The target is a site-specific integrase from Sphingomonas aurantiaca.

Target sequence: MPKNLYVRAGIYWARFKVRGVEYRESLRTRSERVAVKRLALLREQVEDESVFGAAGPISWADAVVSWSQRISTAVGAQTYTRYLCSLRQVRGHFDQLSVQQISADVLKELIKARRRAGVKNATIRRDLTAVSSVLDNAADEGWISDNPAVGLNRRRIVPERIERDRSASGSVDRDGLPAPRPTCA

Starting binder sequence: MSREEEKELLIEFLREREEEKLRELDKKEELYLKIFPGGETEAGQYAVSKENVRGYFERKVERVRRKYAQ

Folding the sequences together gives this model.
């Protein structure tokens, strides 16, 4: 009988310890060969959780890959393409960061940098929507506790603007430009 | 089953697990480069991850060999 296996009512069971915690679990098989493999899998899963747990930094690259695997089938193809266009435009702002390092302040610096580059407010808002979608997935994965983009007051920071008619007096231009549709080359 | 058979079965299992994790990293790298054309420098992280996977499983195989040594 291999170590850490025992038979109970013709079924193989695992019994082992990891860091003082004892695990007892049915391997749901009558086959010793299958039981040895299932015990090895169970021990690996317990050890992986303790060694490769979700507490480590997750690169922006891994966050975007994980997001793409989920989103590519969850939204229409045109919406997915629009997200990719935005993420490509902003890649340089995040590609040296872990997802845990992306704070509201990092997002504010992105906005400032994009404005300095002459990017229109509507485009910046679309870019932030795509970034927020990646961060939502990261929060769902448990890599971050909250999506930092949710706390941004985007209407104040990246305002939309009422289309102004120059031939009519009394039109008000408060903070920005019209919101053009995004384009992706 | 004999101790030798058990050792061989465990090593076979670990090699299968290693190959599965390496294939997952290959898929991630492929998807990353589709998302970000020209991102080969940042995709280098997947080469590092694959080396870490190989090292991890080599250490596990050696642990099995030591456990079943006479």

All structures and binding effects here are model predictions, and experiments might show something different.

## Variant 1: Y32W

Binder Y32, in the first helix, rests against target A61 and V65. Where Y32W is made, predicted affinity falls far below that of the parent (the best design so far, here the starting binder). The model finds no reliable placement for the variant, so there are no new contacts to read. Tryptophan may be too bulky for this patch. The mutation is dropped.

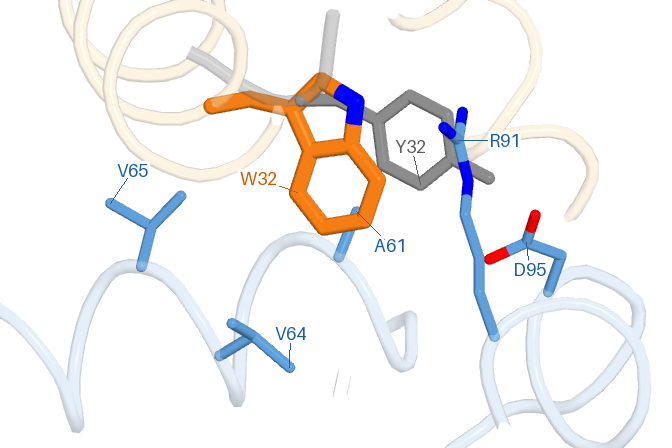
Y32W beside target A61, V64, V65 and R91, with the old side chain gray, the new one orange and target residues blue. Throughout, dashed lines are the polar contacts of just the one model drawn; the text counts only contacts that most of the models share.

## Variant 2: K28A and L31F

Both positions are in the binder's first helix, where K28 touches target V65 and L31 touches V65 and Q69. The resulting complex is predicted to hold together far less tightly than the parent's. Its arrangement is too uncertain to interpret. Trimming the lysine could remove packing, and the new ring could crowd the surface, but the two effects cannot be separated. Neither mutation is kept.

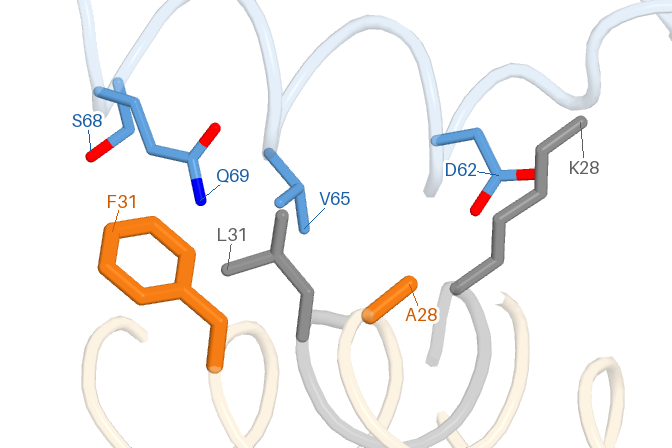
K28A and L31F with target D62, V65, S68 and Q69.

## Variant 3: Y32I

This mutation puts a branched aliphatic side chain where the binder's tyrosine meets target A61 and V65. With Y32I, the binder is expected to hold the target much as the parent does. Isoleucine reaches the same two residues. Taken with Y32W, this suggests that the site needs nonpolar contact from a side chain of limited size, with no special need for a ring or hydroxyl. The parent stays.

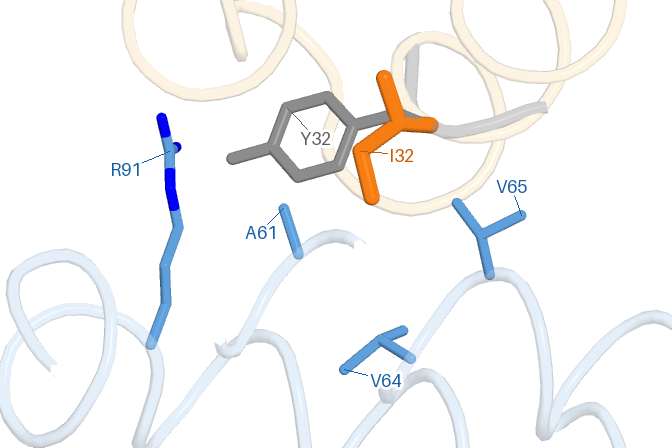
Y32I with target A61, V64, V65 and R91.

## Variant 4: L10K and F57K

Binder L10, early in the first helix, lies against target V36, while F57 in the second helix only grazes target E44. The predicted verdict on the pair is inconsequential. The binder shifts: K10 rests on target L41, K57 has no lasting partner, and binder E6 and E12 form salt bridges with target K37 and R38. These gains may offset lost packing on target P2, E32 and V36. The parent is unchanged.

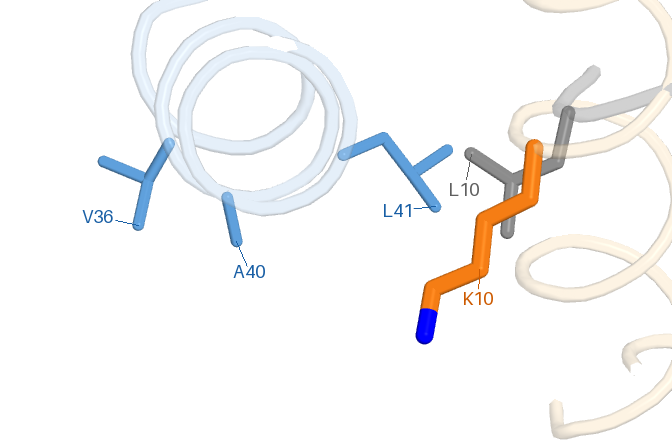
L10K with target V36, A40 and L41.

## Variant 5: F36D

Binder F36 sits in the loop between the helices, against target V64, L87, R88 and R91. Compared with the parent, the F36D variant's predicted binding is worse. Aspartate forms a salt bridge with R91 but loses the other partners. An exposed charge pair probably cannot replace a ring that covers both hydrophobic residues and arginine side chains. F36 stays.

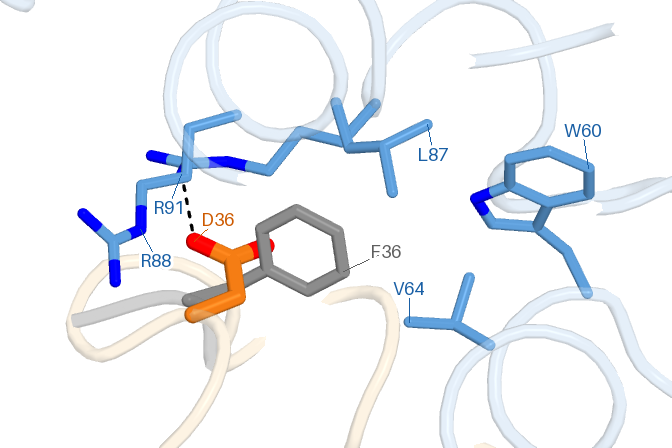
F36D with target W60, V64, L87, R88 and R91.

## Variant 6: E6D and K67E

Binder E6, near the start of the first helix, touches target P2, and K67, late in the second, has no steady partner. In the model, the double change seems to help. The binder repositions, with D6 forming salt bridges to target R33 and K37, binder L9 moving onto target V34 and binder L10 onto K37. E67 still makes no stable contact.

An acid suits this basic patch, though K67E could also contribute by making the binder more negative overall, so neither mutation earns sole credit. This variant becomes the parent.

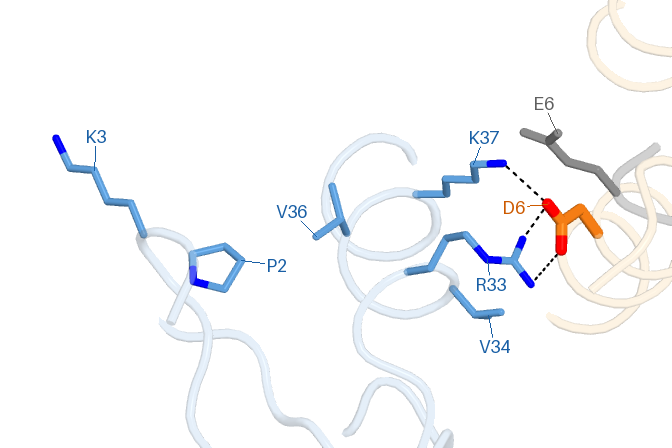
E6D with target P2, R33, V34 and K37.

## Variant 7: R17Q

In the parent's pose, R17 of the binder's first helix forms a salt bridge with target E25 and a hydrogen bond with target Q45. Where R17Q is made, predicted affinity climbs. Glutamine hydrogen-bonds to E25, and neighboring binder E16 gains packing on target R28. The contacts do not fully explain why giving up a salt bridge helps, but a neutral side chain may sit more comfortably near the positive R28. R17Q is carried forward.

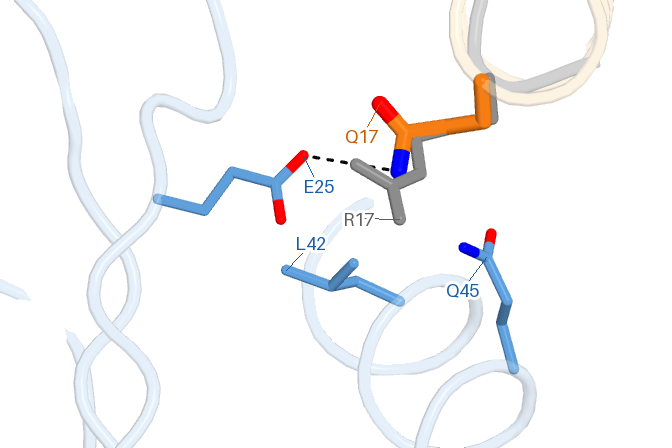
R17Q with target E25, L42 and Q45.

## Variant 8: K7M

K7, in the binder's first helix, has no regular contact with the target. The K7M complex is computed to be about as tight as the parent's. Methionine finds no partner either, which likely explains why losing the charge matters so little. The mutation is not kept.

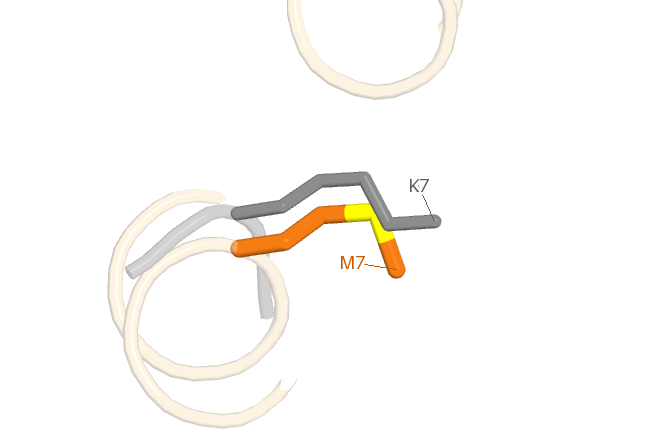
K7M, with no target residue close enough to draw.

## Variant 9: D6F and L10E

Binder D6 pairs with target R33 and K37, and L10, one turn along, lies against target K37, R38 and L41. With both mutations, the binder is predicted to hold the target far more loosely. Neither new residue keeps a steady contact. Phenylalanine cannot form the salt bridges and glutamate is a poor match for L41, so either could be responsible. Both are discarded.

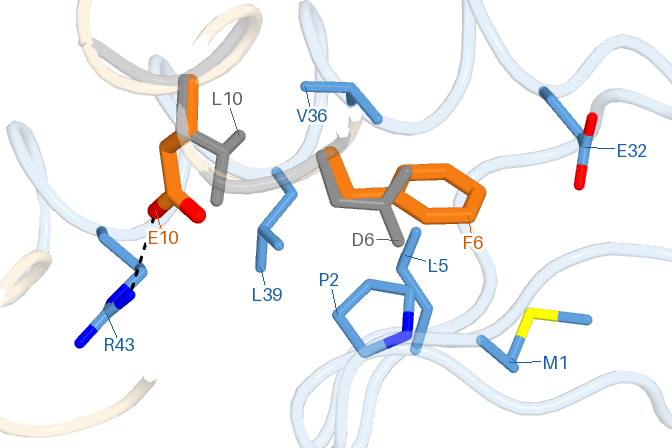
D6F and L10E near target P2, L5, V36 and L39, with the old binder laid onto the new pose.

## Variant 10: K27R

Binder K27 lies in the first helix without a consistent target partner. The model's verdict on K27R is no appreciable effect on binding. Arginine preserves the charge and also stays clear of the target, so the interface probably barely registers the swap. The parent stands.

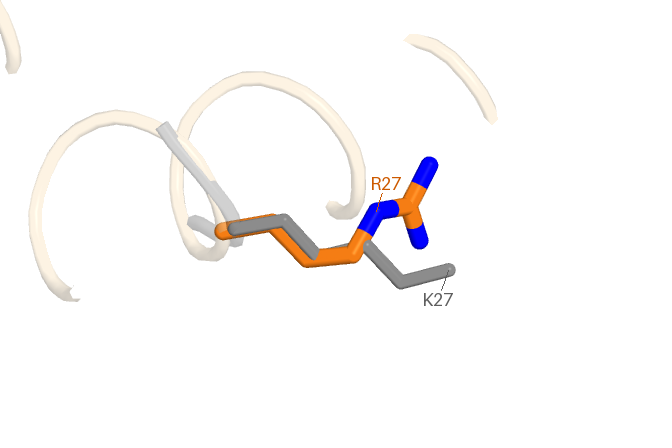
K27R, with no target residue near enough to show.

## Variant 11: L31M and Y56Q

Binder L31 now touches target S68 and Q69. Y56, in the binder's second helix, lies against target Q45 and D48 and hydrogen-bonds to D48. Set against the parent, this variant's computed binding is far worse. M31 still finds partners in target V65 and Q69, but Q56 has none, and binder K60 loses its salt bridge to target E44. Loss of the tyrosine looks the likelier cause, although neither mutation is tested alone. Both are dropped.

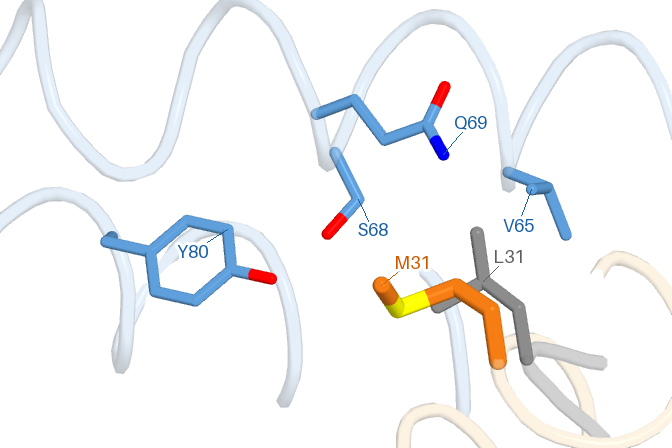
L31M with target V65, S68, Q69 and Y80.

## Variant 12: T41E

Binder T41, at the start of the second helix, makes no sustained contact with the target. T41E seems to do next to nothing to predicted binding. The glutamate is also unpaired, and the loss of packing between binder E16 and target R28 carries no evident cost. Extra negative charge apparently offers little here, and T41 remains.

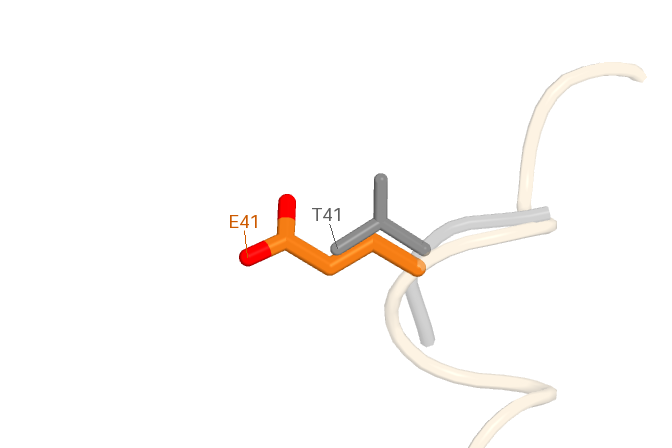
T41E, with no target residue within drawing range.

## Variant 13: L9Q and I35Q

Binder L9 touches target V34 and makes a backbone hydrogen bond with R38. I35, at the far end of the same helix, nestles against target V64, S68 and L84 and makes a backbone hydrogen bond with R88. Where both become glutamine, predicted affinity drops.

Q9 keeps the old contacts and adds a hydrogen bond to R38, whereas Q35 trades its contacts for hydrogen bonds to target S68 and Y80. Polar bonds must compete with water and may not repay the lost hydrophobic packing. That points toward position 35 without isolating it. The parent is retained.

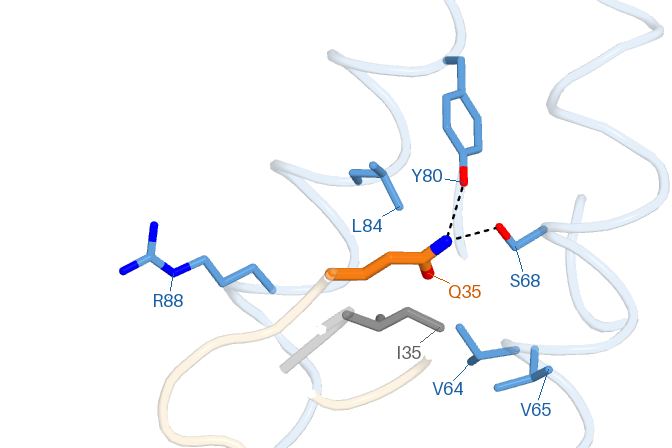
I35Q with target V64, S68, Y80 and L84.

## Variant 14: F13R and K21R

In the binder's first helix, F13 lies against target L27, R38 and L42, and K21 forms a salt bridge with target E49. The variant's complex is expected to be far weaker than the parent's. R13 has no stable partner, R21 only brushes target V51 and F52, and binder D6 loses both salt bridges. Placing a positive charge among leucines and beside R38 is a plausible cause, though K21R may share the blame. Neither is kept.

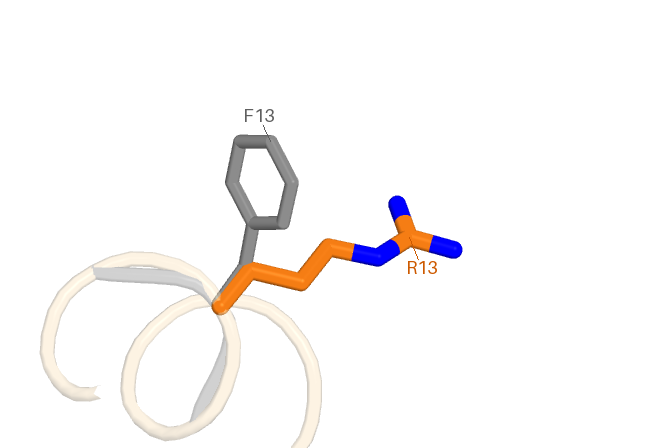
F13R, with the old binder laid onto the new pose and no target residue close enough to draw.

## Variant 15: D6E and V53A

Binder D6 forms salt bridges with target R33 and K37, while V53 in the second helix has no steady target contact. With D6E and V53A, the binder is predicted to grip the target more tightly. E6 keeps both bridges and also packs against both residues, and binder F13 gains contact with target L41. Glutamate's extra methylene may improve the fit, but A53, though still without a partner, could act indirectly. Both mutations pass into the new parent.

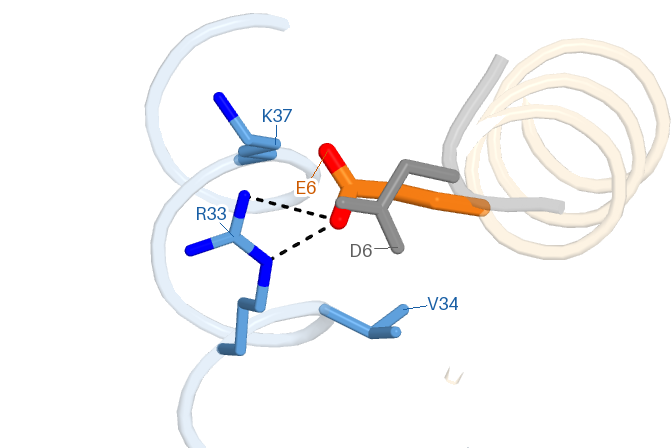
D6E with target R33, V34 and K37.

## Variant 16: E6A

This mutation cuts binder E6, which packs and pairs with target R33 and K37, back to a methyl group. The predicted verdict is strongly detrimental. Alanine holds neither partner. As the only mutation, it shows that the model depends on this side chain, though charge and reach are removed together. E6 stays.

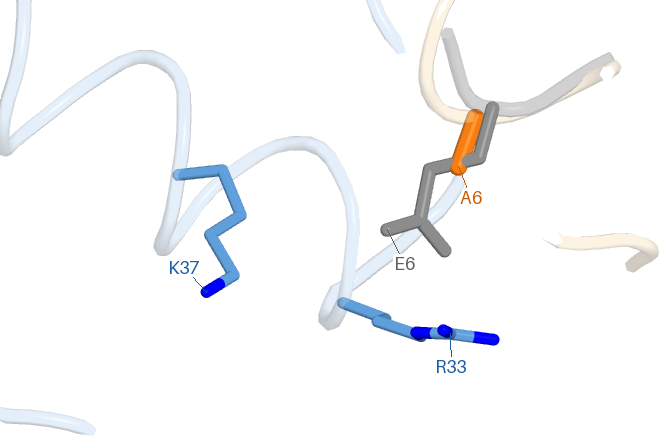
E6A with target R33 and K37.

## Variant 17: E6Q

Glutamine keeps roughly the shape of binder E6 while removing the charge that faces target R33 and K37. Its modelled binding is far worse than the parent's. The binder slides toward its starting arrangement, with Q6 on target P2 and binder L9 and L10 on target V36. Since similar length is not enough, the negative charge probably holds this end in place. The mutation is rejected.

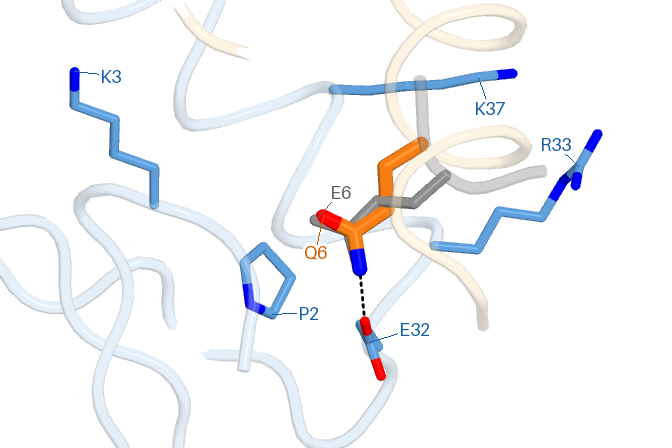
E6Q with target P2, R33 and K37.

## Variant 18: F13E and Y46L

Binder F13 now contacts target L27, R28, R38, L41 and L42, and Y46 in the second helix hydrogen-bonds to target D62. The pair seems to hurt predicted binding badly. The pose shifts, E13 keeps only R38, through packing and a salt bridge, and L46 rests on target A61 and D62 without the hydrogen bond. Both charged replacements for F13 accompany large losses, suggesting a need for hydrophobic bulk, though each comes with a second mutation. The parent stays.

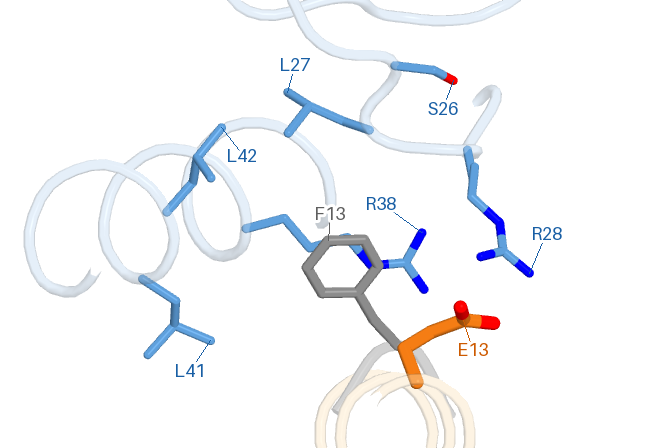
F13E with target L27, R28, R38, L41 and L42.

## What the target wants

The best design overall is variant 15, predicted to bind far better than the starting binder, with a confidently modelled interface. It carries R17Q, V53A and K67E. Position 6 is glutamate again, but now engages target R33 and K37 in place of P2.

Final sequence: MSREEEKELLIEFLREQEEEKLRELDKKEELYLKIFPGGETEAGQYAVSKENARGYFERKVERVRREYAQ

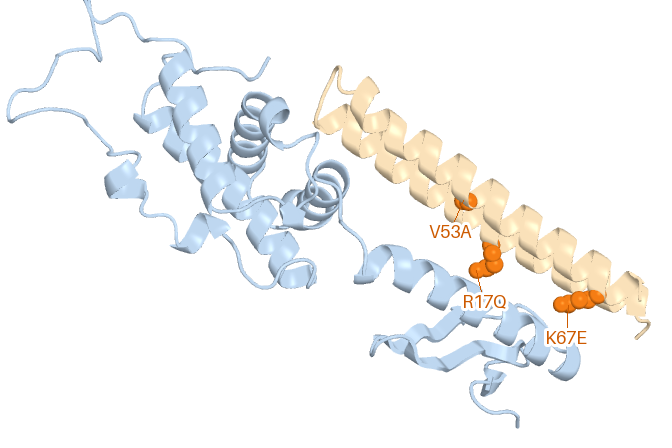
The final complex, with the target pale blue, the binder pale orange and side chains that differ from the start as orange spheres.

Along the binder's first helix, the predictions favor an acid at position 6 for target R33 and K37, and neutral glutamine over arginine at 17 for target E25, R28 and Q45. Less directly, they favor hydrophobic residues at 10 and 13 against the patch around target L41.

Around the loop, they favor a ring at binder 36 over target V64, L87, R88 and R91, tyrosine or isoleucine at 32 against target A61 and V65, and probably a nonpolar residue at 35. Binder K28, L31, Y46 and Y56 look worth keeping, although they change only in paired mutations. Binder positions 7, 27 and 41 tolerate the substitutions tried.

The predictions argue against neutralizing binder position 6, placing tryptophan at 32, and exchanging broad hydrophobic packing for an isolated salt bridge or a few hydrogen bonds.